# Reading a nanobody interface on an HPt domain-containing protein

The surface this nanobody covers is a stretch of helices on an HPt domain-containing protein, where small and nonpolar side chains lie among charged ones. All structures and binding effects described here come from computation, not measurement.

Target sequence: MHLRASGLSGFSSAGLPGLRGADLPVLDPGCLRQMGEELGCHGSALTFLSAYLDFLPQRLATFCAAVLLEDTAAAMDRVLSLKVSSTMVGAARLAALAEVLQGLVCTGNWAAAEPLLEVLDADVAAVLAAGRAAVGISGAPG

Starting nanobody: QVQLVETGGGLVQPGGSLRLSCTASGFTFSTKIMTWYRQAPGKQRELVAVIAPGPGYTNYTDSVRGRFTISRDNTKNMVYLQMNSLKPEDTAVYYCNVIASRSWGQGTQVTVSS

Backbone model:
Amino acid sequence: MHLRASGLSGFSSAGLPGLRGADLPVLDPGCLRQMGEELGCHGSALTFLSAYLDFLPQRLATFCAAVLLEDTAAAMDRVLSLKVSSTMVGAARLAALAEVLQGLVCTGNWAAAEPLLEVLDADVAAVLAAGRAAVGISGAPG
Amino acid sequence: QVQLVETGGGLVQPGGSLRLSCTASGFTFSTKIMTWYRQAPGKQRELVAVIAPGPGYTNYTDSVRGRFTISRDNTKNMVYLQMNSLKPEDTAVYYCNVIASRSWGQGTQVTVSS
């Protein structure tokens, strides 16, 4: 997916120099609308997005742990899960970063992968914030 | 530099409860995902629970879901783990951490024995 979306540039608050995903949306509303059309119900698309958001922090945590341990098998499994699930919900910026990380893990370039974990954390935080608005989650802490 | 201090562990009978606390410093706590891990003797450290900085997002490994509750206090830079219905298999050293950190605290020992 190659998008230049001027209306979404404000979601690029992390200042991610040199990454090819910097102009990609945090959460692509067109992708969610298309999913709703394919599923025959926009409510089903929001349910799918909600499940993705519920598991996203755990997926990030387990991927980061695998990278720090230099565990190729675990890191590849986790980054593929991040990339695929993010692509499906329209989290294009996160999906693009996951693709970069997938390449680095595949070649064992842990030195380049590790600093990108902070960028990934920021992208996940942005997706959680945008997703909360989209699904209307009342996030009053417990 | 990231620093993490875990407290609240102890010896408890099966079915008992403990509340672990973690004080964090050296990073901007309020914007970071925080985790609890545990490591039993001879085993790898495993993720137990995760909490996002914003409202609404916690998750747990299946073996503790429904028994453990992770929470946080951004004004005190603290994360907590309420552990109820403890089982012998929960015996481990418990560690908190911030996402993507190589720094670990000393942990706090939890021992569940009859």

Numbering runs sequentially along each chain, without an antibody scheme. Every change is made in the binder, on the baseline, meaning the best design so far.

## Variant 1

Do Lys32 to Arg and Ile99 to Val give the target a stronger partner than the starting design?

Prediction: Yes, a stronger partner.

In CDR1, Arg32 keeps the salt bridge to target Asp121 and adds packing against it, which may suit arginine's broad, flat tip. In CDR3, the smaller Val99 releases target Leu60 and Cys64 but retains Ala61 and Asp121. Either change could be responsible, and both enter the baseline.

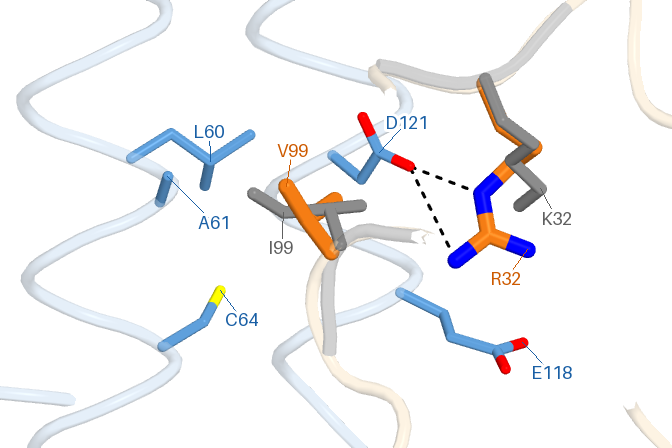
Lys32 to Arg and Ile99 to Val near target Ala61 and Asp121, with old side chains gray, new ones orange and target residues blue. Only one of the repeated predictions is pictured each time, with dashes for its possible hydrogen bonds; the discussion ignores those that don't recur across predictions.

## Variant 2

Is binding gained or reduced with Tyr57 to Ala and Ser101 to Leu?

Prediction: Greatly reduced.

In CDR2, Tyr57 lies against target Leu53, Leu128 and Arg132, whereas alanine only grazes Arg132. Position 101 stays peripheral, so losing the ring is the likelier cause.

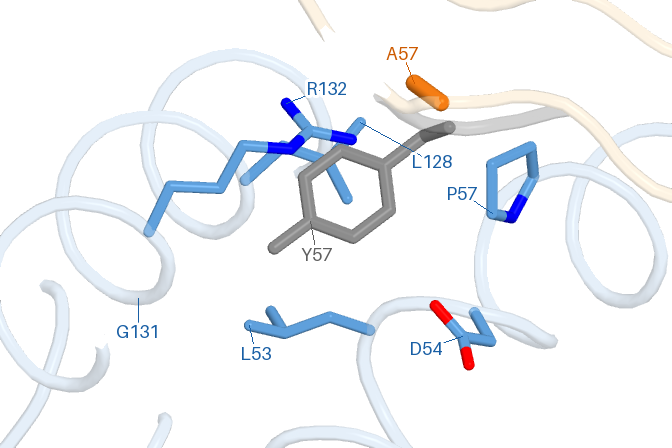
Tyr57 to Ala beside target Leu53, Leu128 and Arg132.

## Variant 3

Do Val50 to His and Val99 to Trp improve recognition of the target?

Prediction: No, recognition worsens sharply.

Val50 rests on target Pro57 and Gln58, and Val99 on target Ala61 and Asp121. Rings may crowd these sites, but the variant has no reliable pose to inspect.

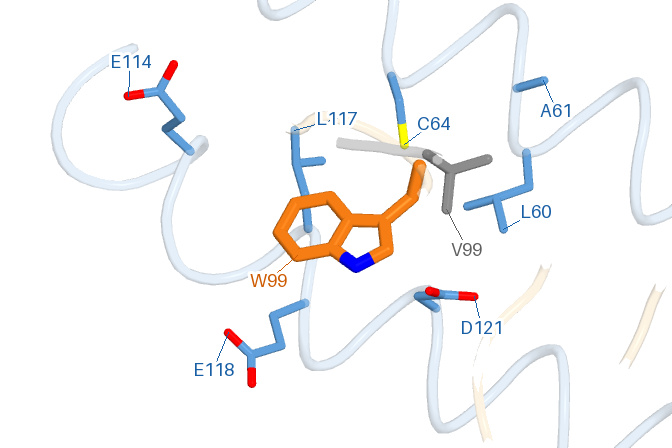
Val99 to Trp near target Ala61, Cys64 and Asp121.

## Variant 4

How would binding shift with Pro55 to His, Ala100 to His and Ser101 to His?

Prediction: It would likely weaken.

His55 loses proline's packing and backbone hydrogen bond with target Arg132. His100 leaves target Cys64 and gains Glu118 and Asp121, hydrogen bonding to the latter, while His101 remains marginal. The new bond apparently cannot offset the losses.

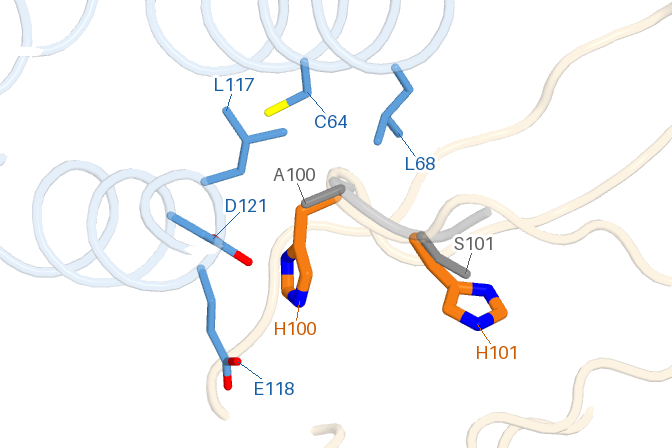
Ala100 to His and Ser101 to His near target Leu68, Leu117 and Asp121.

## Variant 5

Colleagues disagree about Asn59 to Ser, Ala100 to Arg and Ser101 to Asp: does this variant bind more poorly or more strongly?

Prediction: Much more poorly.

In the baseline, Asn59 hydrogen bonds to the backbone of target Asp54, and Ala100 sits against target Cys64 and Leu117. Serine may be too short and arginine too bulky, though the variant's placement is uncertain.

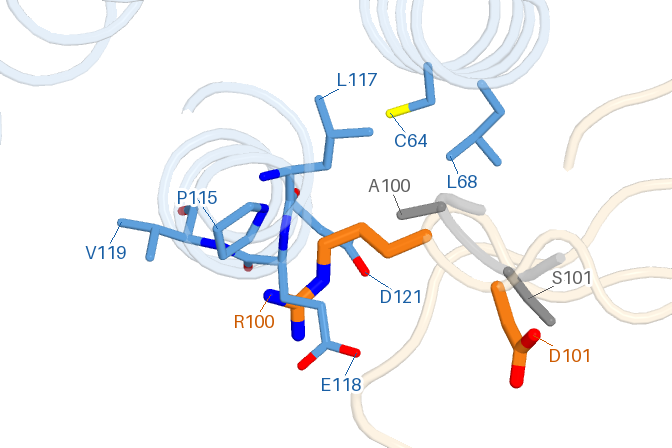
Ala100 to Arg and Ser101 to Asp, laid onto the baseline pose near target Cys64, Leu68 and Leu117.

## Variant 6

Rank Ala52 to Tyr, Asn59 to Val and Val99 to Tyr against the baseline: which design binds more strongly?

Prediction: The baseline, by far.

No dependable pose emerges. Valine cannot make asparagine's side-chain hydrogen bond, and the tyrosines may lack room beside target Pro57 and Ala61.

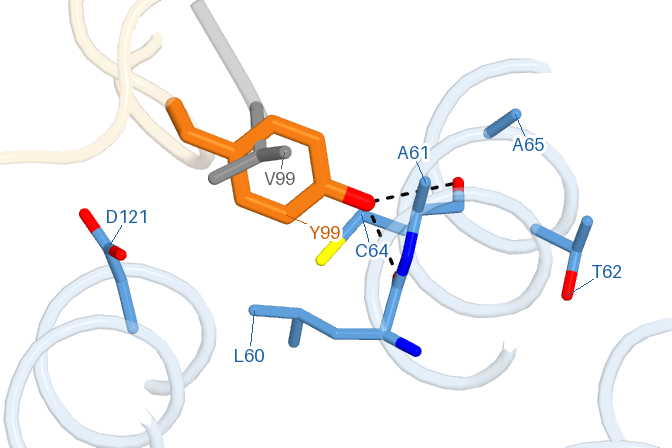
Val99 to Tyr near target Ala61, Cys64 and Asp121.

## Variant 7

Do Thr31 to Met, Asn59 to Tyr and Arg102 to Thr make a stronger partner?

Prediction: No, a much weaker one.

Thr31 hardly meets the target, but Arg102 pairs with target Glu114 and holds Leu68 through packing and a backbone hydrogen bond. Removing it along with Asn59 plausibly loosens both ends of the interface, although the new arrangement is unresolved.

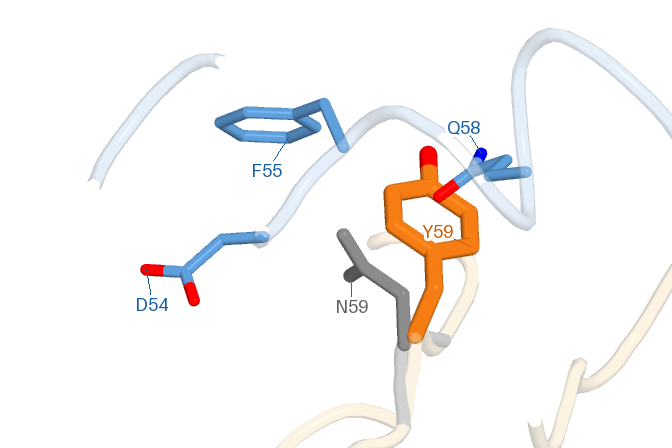
Asn59 to Tyr, laid onto the baseline pose beside target Asp54, Phe55 and Gln58.

## Variant 8

Is binding gained or reduced with Thr58 to Val, Val99 to Asn and Arg102 to Met?

Prediction: Reduced, and substantially.

Methionine has no charge to offer target Glu114, and Asn99 brings a polar amide where valine meets target Ala61. Thr58 has little contact to lose. Without a trustworthy pose, these explanations remain inferences.

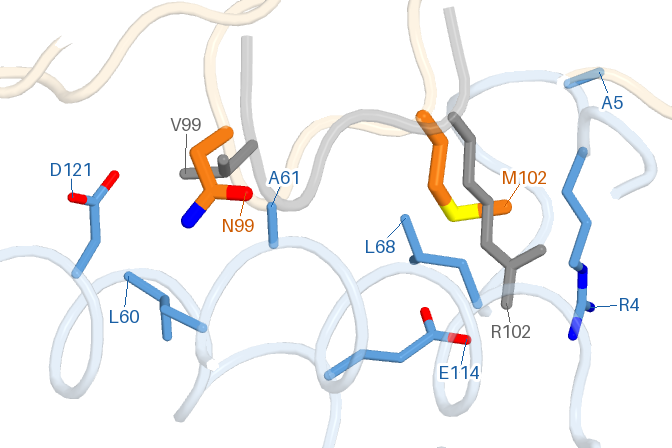
Arg102 to Met and Val99 to Asn near target Ala61, Leu68 and Glu114.

## Variant 9

Do Val50 to Ser and Ala52 to Trp confer better recognition?

Prediction: No, recognition is far worse.

Both positions adjoin target Pro57 in the baseline. Serine offers less nonpolar surface and tryptophan demands much more space, which may explain why no convincing pose appears.

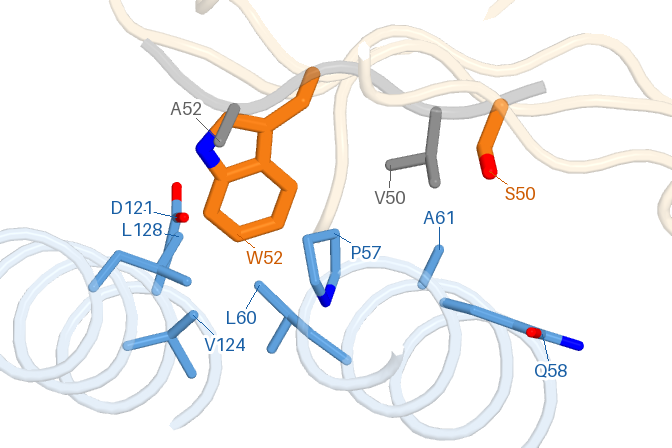
Val50 to Ser and Ala52 to Trp near target Pro57, Gln58 and Leu128.

## Variant 10

How would binding shift with Ile33 to Val, Tyr57 to Trp and Ser101 to Gly?

Prediction: It would likely weaken greatly.

The binder docks differently. Position 57 leaves target Leu53, Leu128 and Arg132 for Gln58, Ala61 and Thr62, while position 33 trades target Pro57 and Val124 for Leu60. Perhaps the larger ring fits tyrosine's site poorly.

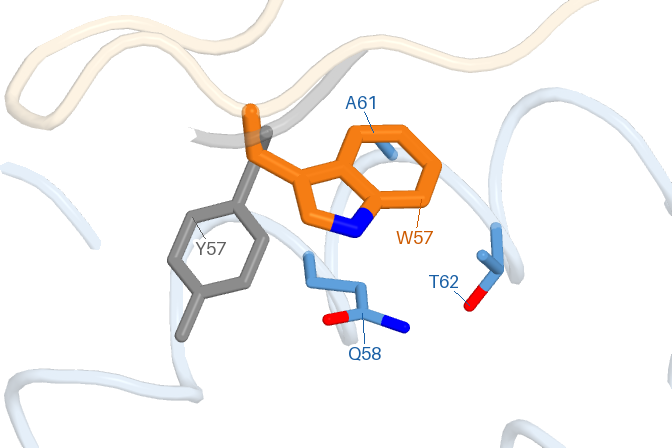
Tyr57 to Trp near target Gln58, Ala61 and Thr62, with the old binder laid onto the new pose.

## Variant 11

A colleague asks your opinion of Thr31 to Ile with Val50 to Thr: is binding poorer or stronger than the baseline's?

Prediction: Poorer.

Position 31 still only brushes target Ala125. Thr50 keeps target Pro57 but loses Gln58. Threonine is nearly valine's shape, so its polar hydroxyl may be the problem.

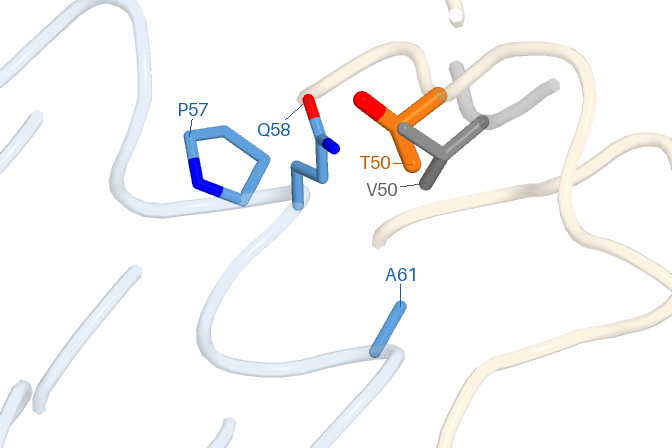
Val50 to Thr beside target Pro57, Gln58 and Ala61.

## Variant 12

Which binds more strongly, the baseline or the variant with Gly54 to Asn and Asn59 to His?

Prediction: The baseline, by a wide margin.

The binder adopts another pose, with His59 against target Ala65 and Asn54 skimming target Pro57. Losing Asn59's hold on target Asp54 and Phe55 may permit that move.

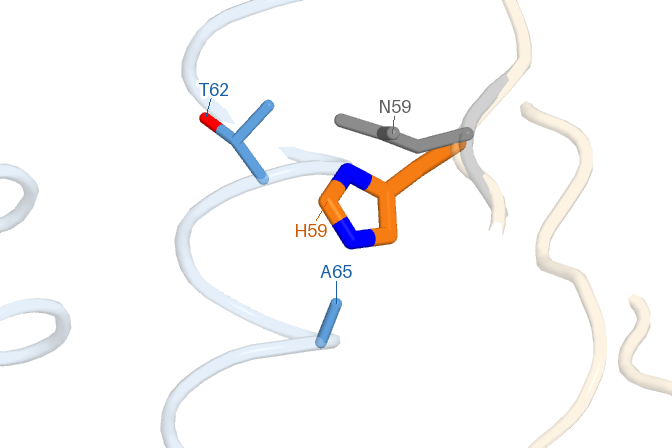
Asn59 to His near target Thr62 and Ala65, with the old binder laid onto the new pose.

## Variant 13

Do Ile33 to Ser, Gly54 to Ala and Gly56 to Asn give the target a stronger partner?

Prediction: Yes, a stronger one.

Ser33 exchanges packing on target Pro57 and Val124 for two hydrogen bonds to Asp121, one through the backbone. A small hydroxyl suits that carboxylate. Binder Pro55 loses its backbone bond to target Arg132 but settles against Leu128 and Ala129.

Ala54 makes scant contact and Asn56 none that lasts, yet replacing glycines could reshape CDR2, so serine cannot take sole credit. All three changes join the baseline.

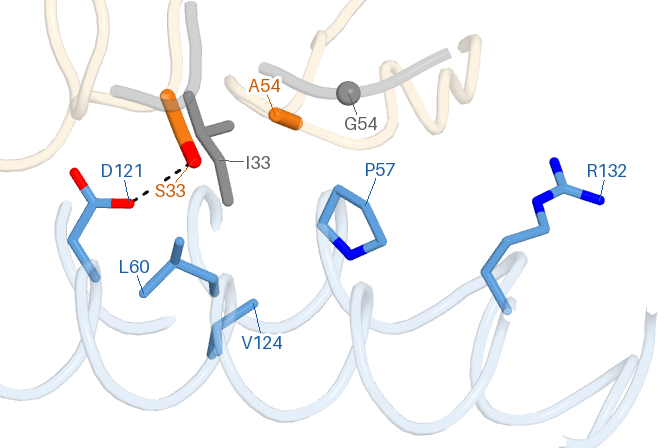
Ile33 to Ser and Gly54 to Ala near target Asp121, Val124 and Arg132.

## Variant 14

Is binding gained or reduced with Val50 to Tyr and Asn59 to Leu?

Prediction: Sharply reduced.

Tyr50 reaches target Leu128 but leaves Gln58, and Leu59 meets target Pro57 without bonding to Asp54. The binder shifts, and its Leu47 and Pro55 lose packing. The new nonpolar contacts seem a poor exchange.

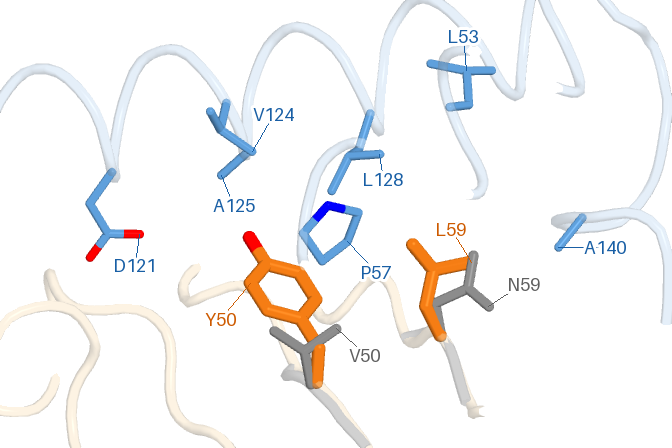
Val50 to Tyr and Asn59 to Leu near target Pro57 and Leu128, with the old binder laid onto the new pose.

## Variant 15

Do Pro55 to Gly and Arg102 to Lys improve recognition?

Prediction: No, recognition is about the same.

Lys102 keeps the salt bridge to target Glu114 and the packing on Leu68, suggesting that the lost backbone hydrogen bond is dispensable. Gly55 gives up all of proline's packing, and the contacts do not explain why that is tolerated. Neither change is kept.

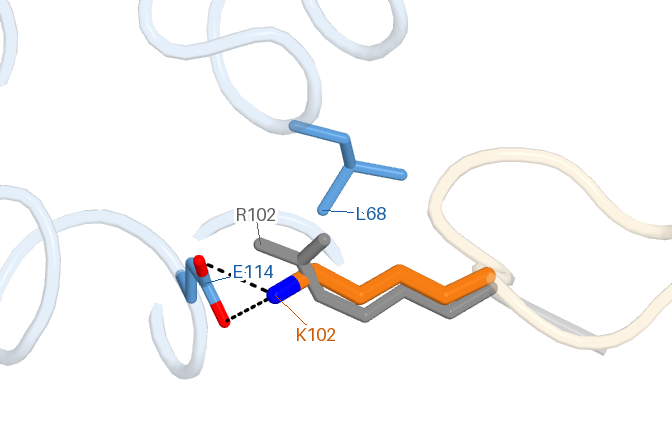
Arg102 to Lys beside target Leu68 and Glu114.

## Variant 16

How would binding shift with Val50 to Ile, Tyr57 to Phe and Thr58 to Tyr?

Prediction: It would probably weaken.

Phe57 retains tyrosine's partners, Ile50 adds target Ala61, and Tyr58 stays at the edge. However, binder Pro55 loses target Leu128 and Ala129, and binder Asn59 loses target Gln58, so the cost may fall on neighbouring positions.

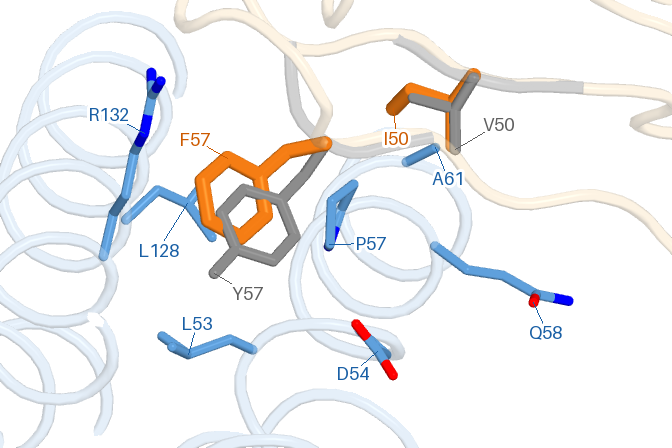
Tyr57 to Phe and Val50 to Ile near target Leu53, Pro57, Ala61 and Leu128.

## Variant 17

Colleagues debate Ser33 to Tyr, Tyr57 to Trp and Val99 to Arg: does this variant bind worse or better than the baseline?

Prediction: Far worse.

In this baseline, Ser33 bonds to target Asp121 and Val99 nestles among target Leu60, Ala61 and Cys64. Three larger side chains probably overfill the interface, though the variant cannot be placed with confidence.

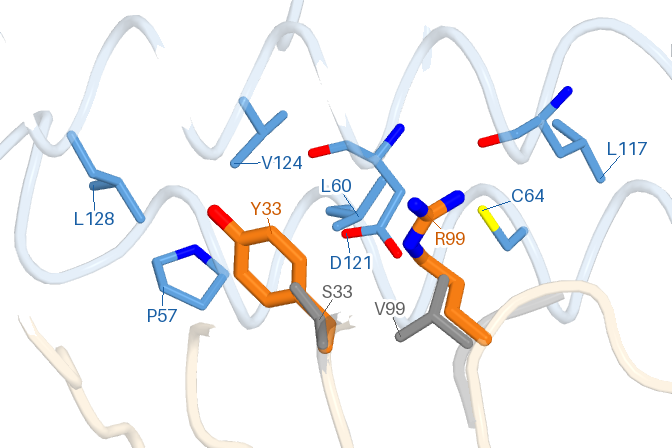
Val99 to Arg and Ser33 to Tyr, laid onto the baseline pose near target Leu60, Cys64 and Asp121.

## Variant 18

Rank Arg32 to Gly, Tyr57 to Ser and Arg102 to Tyr against the baseline: which design binds more strongly?

Prediction: The baseline, by far.

Gly32 forfeits salt bridges to target Glu118 and Asp121. Tyr102 holds target Leu68 but loses Glu114, and packing by binder positions 57 and 55 disappears. Lost charge pairing and lost packing probably both contribute.

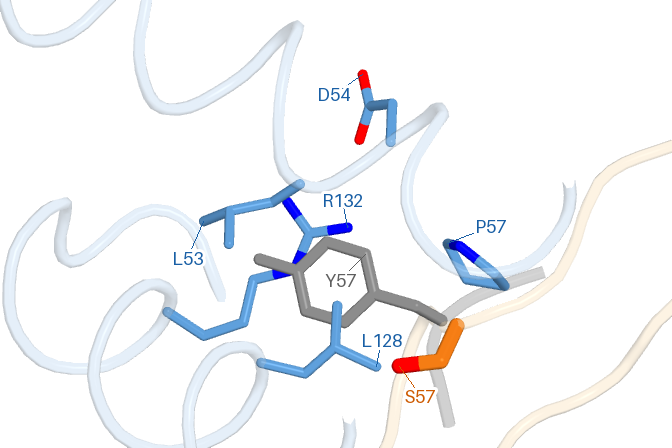
Tyr57 to Ser near target Leu53, Pro57, Leu128 and Arg132.

## What does this target want?

The best design is variant 13, predicted to bind far better than the start. It carries Lys32 to Arg, Ile33 to Ser, Gly54 to Ala, Gly56 to Asn and Ile99 to Val.

Final nanobody: QVQLVETGGGLVQPGGSLRLSCTASGFTFSTRSMTWYRQAPGKQRELVAVIAPAPNYTNYTDSVRGRFTISRDNTKNMVYLQMNSLKPEDTAVYYCNVVASRSWGQGTQVTVSS

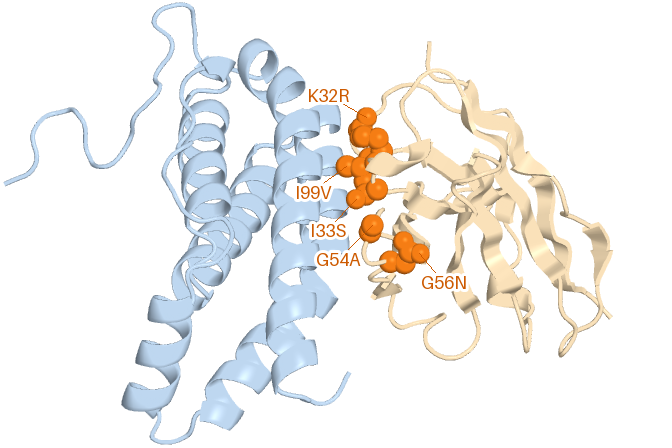
The final complex, with the target pale blue, the binder pale orange and side chains that differ from the start as orange spheres.

Every variant combines changes, so preferences at single positions are inferred. Facing target Glu114, Glu118 and Asp121, the predictions favor positive charges and hydrogen bond donors: arginine at binder position 32, serine at 33, and arginine or lysine at 102.

Along the target helix from Pro57 to Cys64, they favor compact nonpolar side chains, namely binder Val50, Val99 and Ala100, supported by framework Leu47. They also favor binder Tyr57 spanning target Leu53, Leu128 and Arg132, and binder Asn59 bonding to the backbone of target Asp54.

The predictions argue against bulky side chains at binder positions 50, 52, 99 and 100, polar replacements for the two valines, shrinking or enlarging the ring at 57, replacing Asn59, and removing the positive charges at 32 and 102.